Q: The target is polynucleotide kinase from an unclassified Caudoviricetes phage, possibly just one domain of it.

Target sequence: MIIFDLDGTLRNTSGSEHLVPDDITIAVNWIDWQHYVNEHGTVIRNIAELYSSIDSTVYILTSSSFGTTDWLNRNGILEPDYLIERDLDDNRSPFEYKKAFIDDNYHQIELWVDDSTEVCDYAESLDIPVVRVSV

Starting minibinder sequence: RRRRRRSEEELDEAREEMAEELREAMENGEEVSIPLPPYYEDDDEPDDDDEVDVILRISFKGLDDNKKTLLNILLSIFLPFLFRRLRRRRR

A model of the two together, with the target as the first chain:
């Protein structure tokens, strides 16, 4: 399986910084941020081209809880084979949320594409090939 | 002077250089940083002040030979296409 992060990887979230909650572990605190990036987030086209060229099983794994399919469709981006959004009652930090997915699936993950240093460092510690995105 | 469009030779050289850097990083178990060219649809080049650059950091450190080869093959298929799309057209 090949894993793409959304925000900071496929989607540019510039201008959202004032909506990041004080307590990043509480999923419902991110709702205003998620509305903002669903409305204003732009495509990182170079990454979208990489994403669309993969003919293996592709996942989008996002800490965002809603609106991803609509955003992909509005921006002409092919839906993944699997989309995983974080439930609004999942009160883990964005890192802890992704760490749990890595722990459960690392033997099957062929590539991890992400802008998060913490997530990429953890994936590498389990011998997962990573592509780190910097914008 | 405005930003110039790269020639096909310049793009071919950039693709070859990228492929060599990936191969060397794979062989040495090292990291490589690859700046991606700006993406433009049918539009002219953007203002220089508004350009957003994307950098990929790719590490082969700690990967076994099968994973190194898989990562190199995946990237060698995808990244050259991005260099062909650089500055396709103007408005």
């Amino acid at each position: 399986m090949i894993i793409f992060d959304l925000d900071g990887t496929l989607r540019n979230t510039s201008g959202s910084e004032h909506l990041v909650p004080d307590d990043i572990t509480i999923a419902v605190n991110w709702i205003d941020w998620q509305h903002y990036v669903n409305e204003h987030g732009t495509v990182i086209r170079n990454i979208a081209e990489l994403y669309s060229s993969i003919d293996s099983t592709v996942y989008i794994l996002t800490s965002s809880s809603f609106g991803t399919t609509d955003w992909l469709n509005r921006n002409g981006i092919l839906e993944p084979d699997y989309l995983i959004e974080r439930d609004l009652d999942d009160n883990r930090s964005p890192f802890e949320y992704k760490k749990a997915f890595i722990d459960d699936n690392y033997h099957q993950i062929e590539l991890w594409v992400d802008d998060s240093t913490e997530v990429c460092d953890y994936a590498e510690s389990l011998d997962i090939p990573v592509v780190r995105v910097s914008v | 002077r405005r930003r110039r469009r790269r020639s096909e030779e310049e793009l071919d050289e950039a693709r070859e250089e990228m492929a060599e850097e990936l191969r060397e990083a794979m062989e040495n178990g090292e990291e490589v940083s690859i700046p991606l060219p700006p993406y433009y649809e049918d539009d002219d080049e953007p203002d220089d002040d508004d350009e957003v650059d994307v950098i990929l950091r790719i590490s082969f450190k700690g990967l076994d030979d099968n994973k190194k080869t898989l990562l190199n093959i995946l990237l060698s298929i995808f990244l050259p296409f991005l260099f062909r799309r650089l500055r396709r057209r103007r408005r």

A: Every structure and every effect on binding here is a computed prediction, not a measurement.

Q: Binder S59, on a strand, only grazes target E124 and V130. Does S59Q tend to improve or spoil binding?

A: It is predicted to spoil it badly. The variant has no reliable modelled placement on the target, so there are no contacts to interpret. Glutamine may be too long for this spot. The starting design remains the reference.

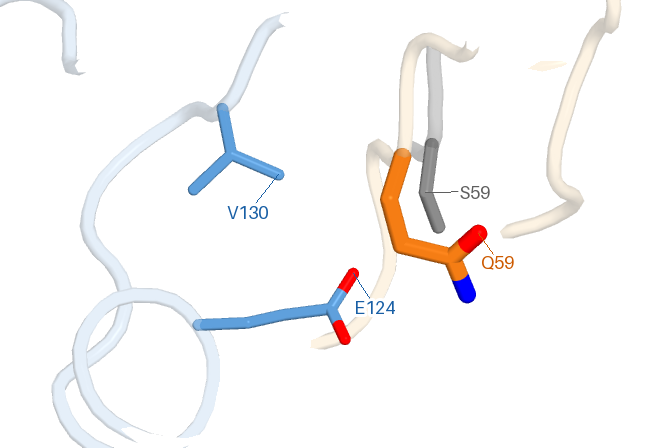
S59Q beside target E124 and V130, with the old side chain in gray, the new one in orange and target residues in blue. The close-ups each come from a single predicted structure, whose polar contacts are dashed; the text goes by what most predictions agree on, which may be fewer bonds.

Q: Helical binder residue L71 rests against target P129. Should L71Q go into the affinity-maturation round?

A: No; it is predicted to undermine binding. Glutamine finds no lasting partner and the binder repositions. Binder L70 now meets target P129, but binder K67 loses its hydrogen bond to the backbone of target D127. A polar amide is probably a poor substitute for leucine beside a nonpolar proline ring.

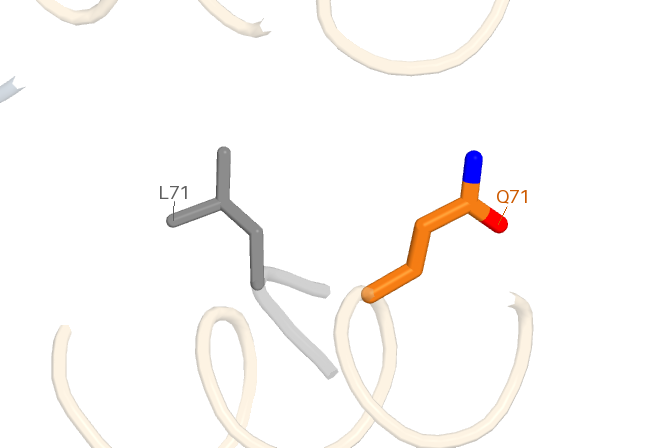
L71Q, with the old binder laid onto the new pose.

Q: Binder V52, in a loop, lies against target V135. Tell me what V52L does to affinity.

A: It leaves predicted affinity about unchanged. Leucine keeps V135 and also reaches target N12 and I44. There seems to be room for a larger aliphatic side chain, but the added contacts bring no clear benefit, so valine stays.

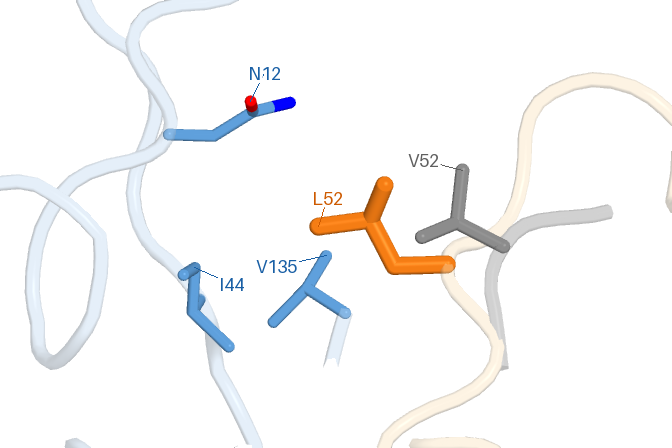
V52L with target N12, I44 and V135.

Q: In the binder's helix, L82 leans on target N46 and E49. Would L82S improve or spoil binding?

A: It is predicted to improve it greatly. Serine only brushes those two residues. Binder V54 gains contact with target N46, and binder F78 trades target S53 and I54 for E49, while binder L71 eases away from target P129. Leucine may have been too bulky and greasy for this polar patch, with serine letting its neighbours settle. The L82S variant becomes the reference.

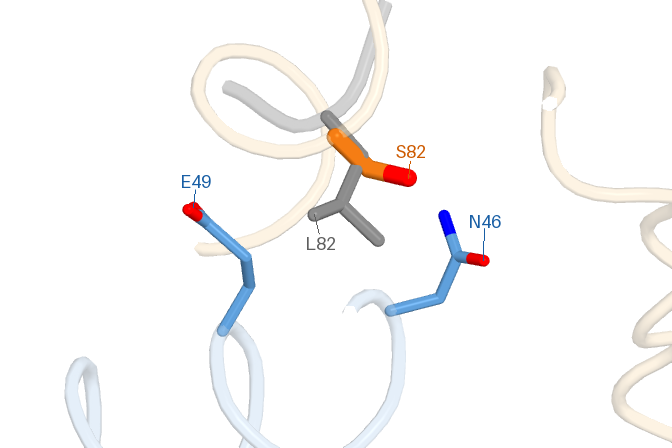
L82S with target N46 and E49.

Q: Binder E41 is a loop residue with no consistent partner on the target. Should E41F go forward?

A: No; the prediction is weaker binding. Phenylalanine finds no partner either, and contacts reshuffle elsewhere, with binder F78 exchanging target E49 for I54. The contacts don't explain the loss, though an acid plausibly suits the vicinity of target R45 better than an exposed aromatic ring does.

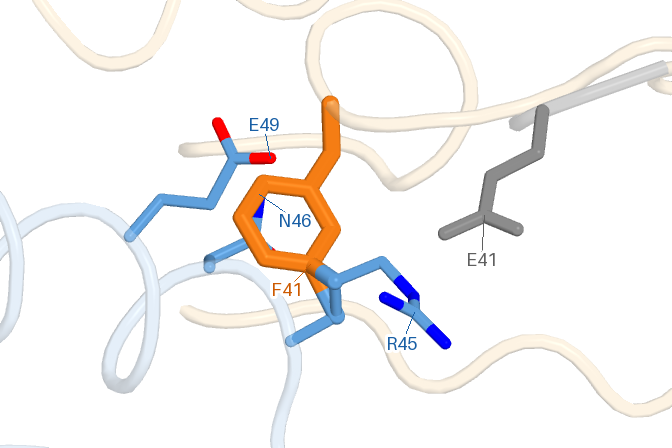
E41F with target R45, N46 and E49, the old binder laid onto the new pose.

Q: Binder E51, also in a loop, makes no regular contact with the target. What does E51I do to affinity?

A: It lowers the predicted affinity. Isoleucine likewise stays clear of the target. Binder L56 gains contact with target V133, and binder F78 with target S53, so the contacts offer no reason for the drop.

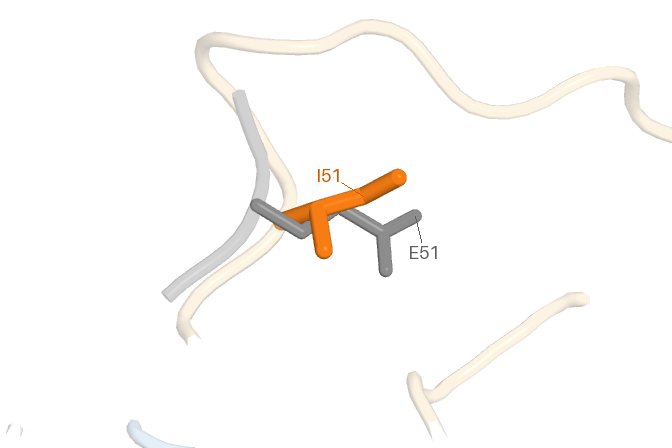
The replacement E51I in close-up.

Q: Binder loop residue L36 sits against target N46. Does L36V help or harm binding?

A: It is predicted to do considerable harm. Valine still touches N46, but binder V54 no longer does. The shorter side chain, branched close to the backbone, may alter how the loops gather around that asparagine, although this is a small visible change for so large an effect.

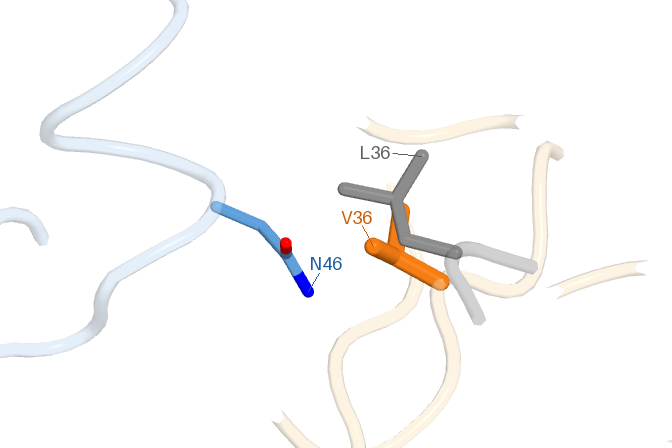
L36V with target N46.

Q: Binder L63, in a loop, contacts target P129. Does L63K belong in the maturation round?

A: No; it is expected to weaken binding. Lysine leaves P129 and just skims target H107 as the binder moves. Binder S59 forms hydrogen bonds with target E124 and V130, but binder K67 loses both target D127 and P129. Leucine's fit against the proline probably helps hold this region in place.

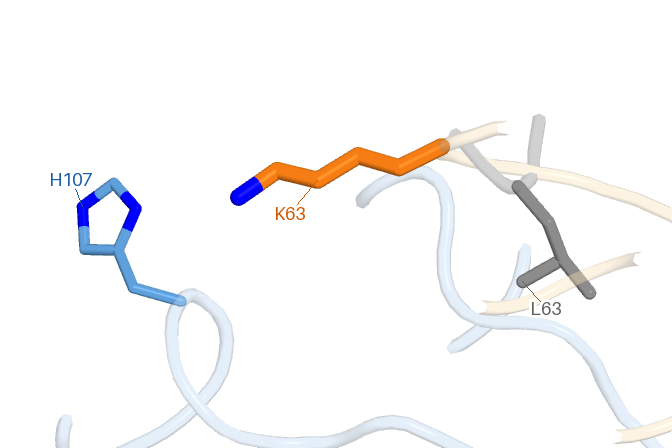
L63K with target H107, the old binder laid onto the new pose.

Q: Binder G62, in the same loop, is at the edge of contact with target D127. Tell me what G62Y does to affinity.

A: It sharply lowers the computed affinity. Tyrosine establishes no dependable contact, and the binder sits differently. The loop may need glycine's backbone freedom, or may lack room for a ring.

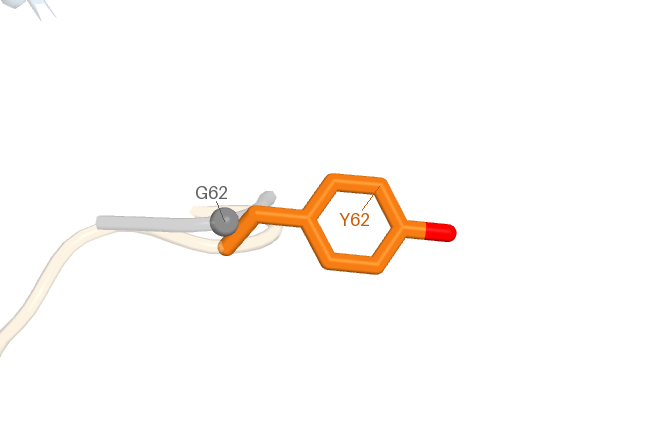
The replacement G62Y in close-up.

Q: Binder F81, in the helix, lightly touches target E49. Does F81P tend to improve or spoil binding?

A: It spoils predicted binding severely, and proline keeps no regular contact with the target. Since the original contact is marginal, the likelier cause is structural: proline lacks the backbone NH needed for helical hydrogen bonding and may distort the helix that carries binder F78.

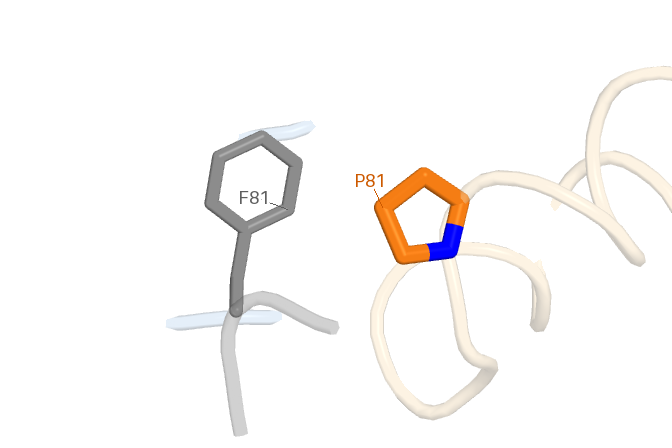
F81P, with the old binder laid onto the new pose.

Q: Back at binder L63, which lies on target P129, should L63F be taken forward?

A: No; it is predicted to undermine binding heavily. Phenylalanine leaves P129 and only grazes target D127. As with lysine, the binder moves, its S59 gains hydrogen bonds and its K67 loses both partners. Binder E31 also comes near the like-charged target E124. Hydrophobicity alone seems insufficient here; leucine's size and shape probably matter.

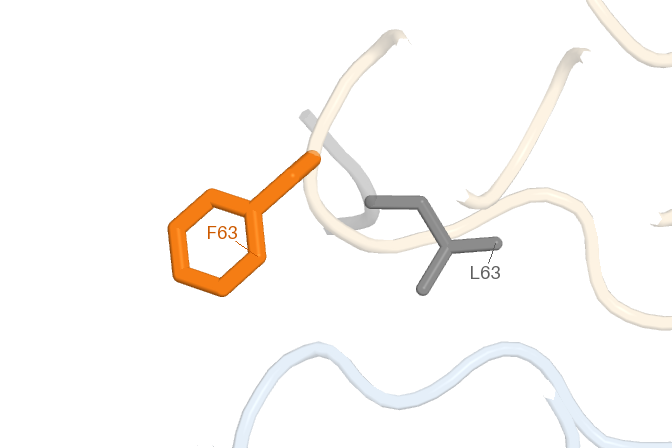
L63F, with the old binder laid onto the new pose.

Q: Helical binder residue L75 makes faint contact with target L50 and V131. What does L75W do to affinity?

A: It lowers modelled affinity by a wide margin. Tryptophan finds no stable contact and the binder is displaced, separating its K67 from target P129 and its F78 from target E49. The large ring probably cannot fit where the helix faces this nonpolar surface.

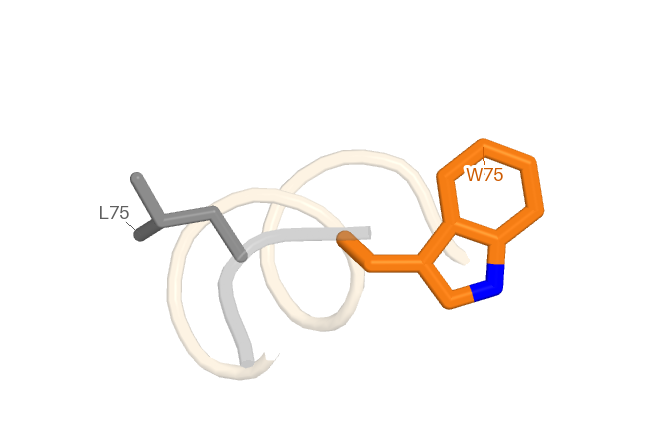
L75W, with the old binder laid onto the new pose.

Q: Binder K67, in the helix, hydrogen-bonds to the backbone of target D127 and lies along P129. Would K67E improve or spoil binding?

A: It is predicted to spoil it markedly. Glutamate keeps the P129 contact but loses the hydrogen bond, and binder V54 parts from target N46. A carboxylate cannot donate to a backbone carbonyl as lysine can, and its charge is probably unwelcome near the acidic D127.

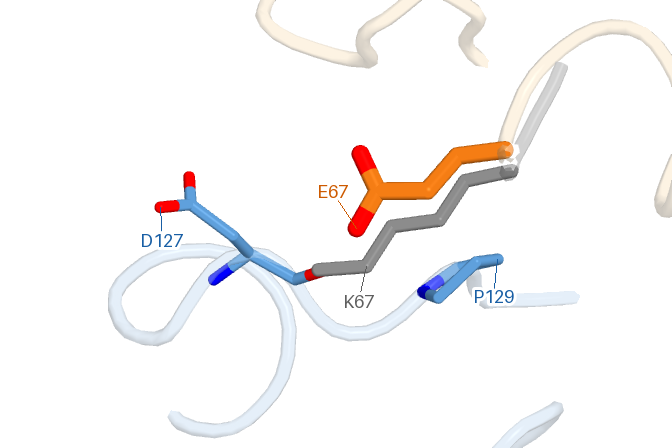
K67E with target D127 and P129.

Q: In the current reference, binder L71 only brushes target L111, P129 and V131. Should L71F go into the round?

A: No; predicted binding is far poorer, and the complex cannot be modelled with confidence. Taken with L71Q, this suggests that the position needs a side chain that is both nonpolar and moderate in size, even though its contacts are light.

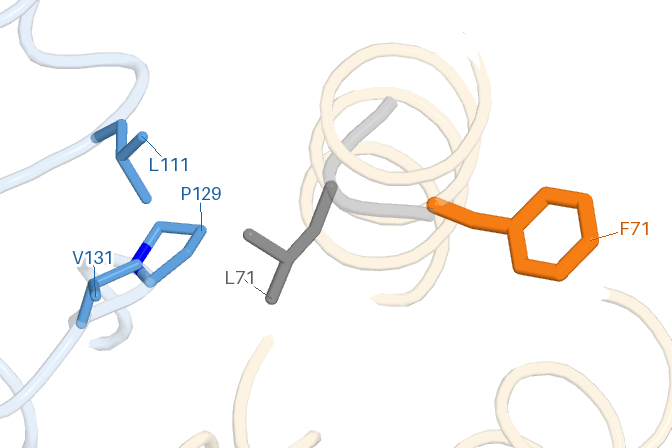
L71F with target L111, P129 and V131.

Q: Binder V54, in a loop, nestles against target N46 and I47. Tell me what V54A does to affinity.

A: It lowers the expected affinity. Alanine gives up both contacts and only skims target I44, S134 and V135. Binder S82 gains a hydrogen bond to target N46, which apparently does not make up for the nonpolar bulk removed beside I47.

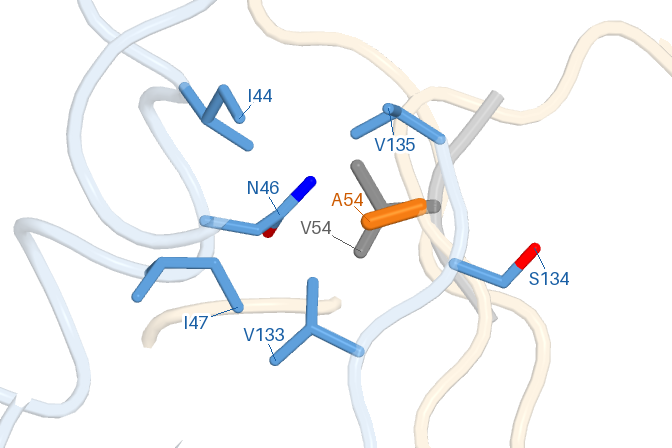
V54A with target I44, N46, I47, V133, S134 and V135.

Q: Binder loop residue Y39 rests on target R45 and E49, and hydrogen-bonds to E49. Does Y39V improve or spoil binding?

A: It is predicted to improve it. Valine keeps R45 and picks up target N46, while giving up E49 and the hydrogen bond. A compact side chain may let the loop sit more snugly on this target helix, and an exposed hydrogen bond can be worth little when water competes for it. This variant becomes the reference.

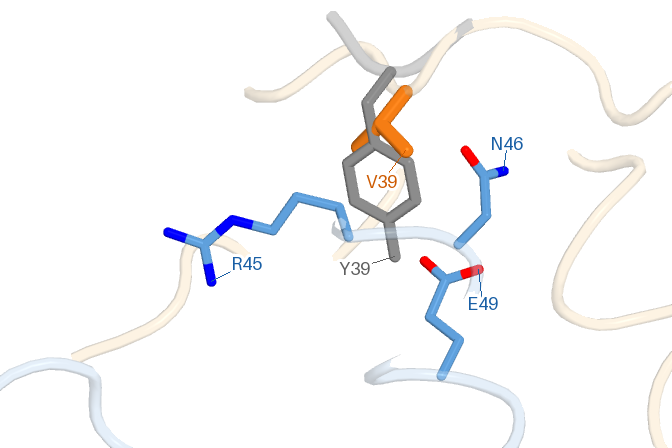
Y39V with target R45, N46 and E49.

Q: Which design is best overall?

A: It is Y39V+L82S, with a confidently modelled interface and much better predicted binding than the starting design.

Final sequence: RRRRRRSEEELDEAREEMAEELREAMENGEEVSIPLPPVYEDDDEPDDDDEVDVILRISFKGLDDNKKTLLNILLSIFLPFSFRRLRRRRR

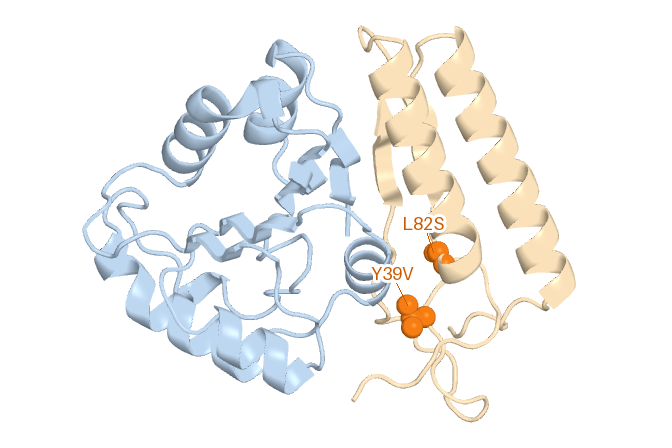
The whole final complex, with the target in pale blue, the binder in pale orange and the side chains that differ from the start as orange spheres.

Q: What does this target want from a binder?

A: The predictions favor a binder that pairs with the target's terminal strand and covers the surfaces on either side. Binder I55 and R57 make backbone hydrogen bonds to target S134 and R132, while binder L56 and V52 lie against target V131 and V135. These strand positions, 55 to 57, are untested by replacement.

Along the target helix from R45 to L50, the predictions favor leucine at binder position 36 and valine at 54, with compact valine at 39 and small, polar serine at 82. Binder P37 adds a backbone hydrogen bond to target N46, and binder F78 covers target E49 and L50. In the final model, binder E41 and R87 form salt bridges with target R45 and E49, respectively.

Around target D127 and P129, they favor leucine at binder positions 63 and 71, and a positively charged hydrogen-bond donor, lysine, at 67.

They disfavor aromatic replacements at binder positions 62, 63, 71 and 75, glutamine at 59 or 71, lysine at 63, an acid at 67, proline at 81, smaller side chains at 36 or 54, and hydrophobic replacements for the glutamates at 41 and 51. Throughout, a suitable fit appears to matter more for predicted binding than added bulk or extra contacts.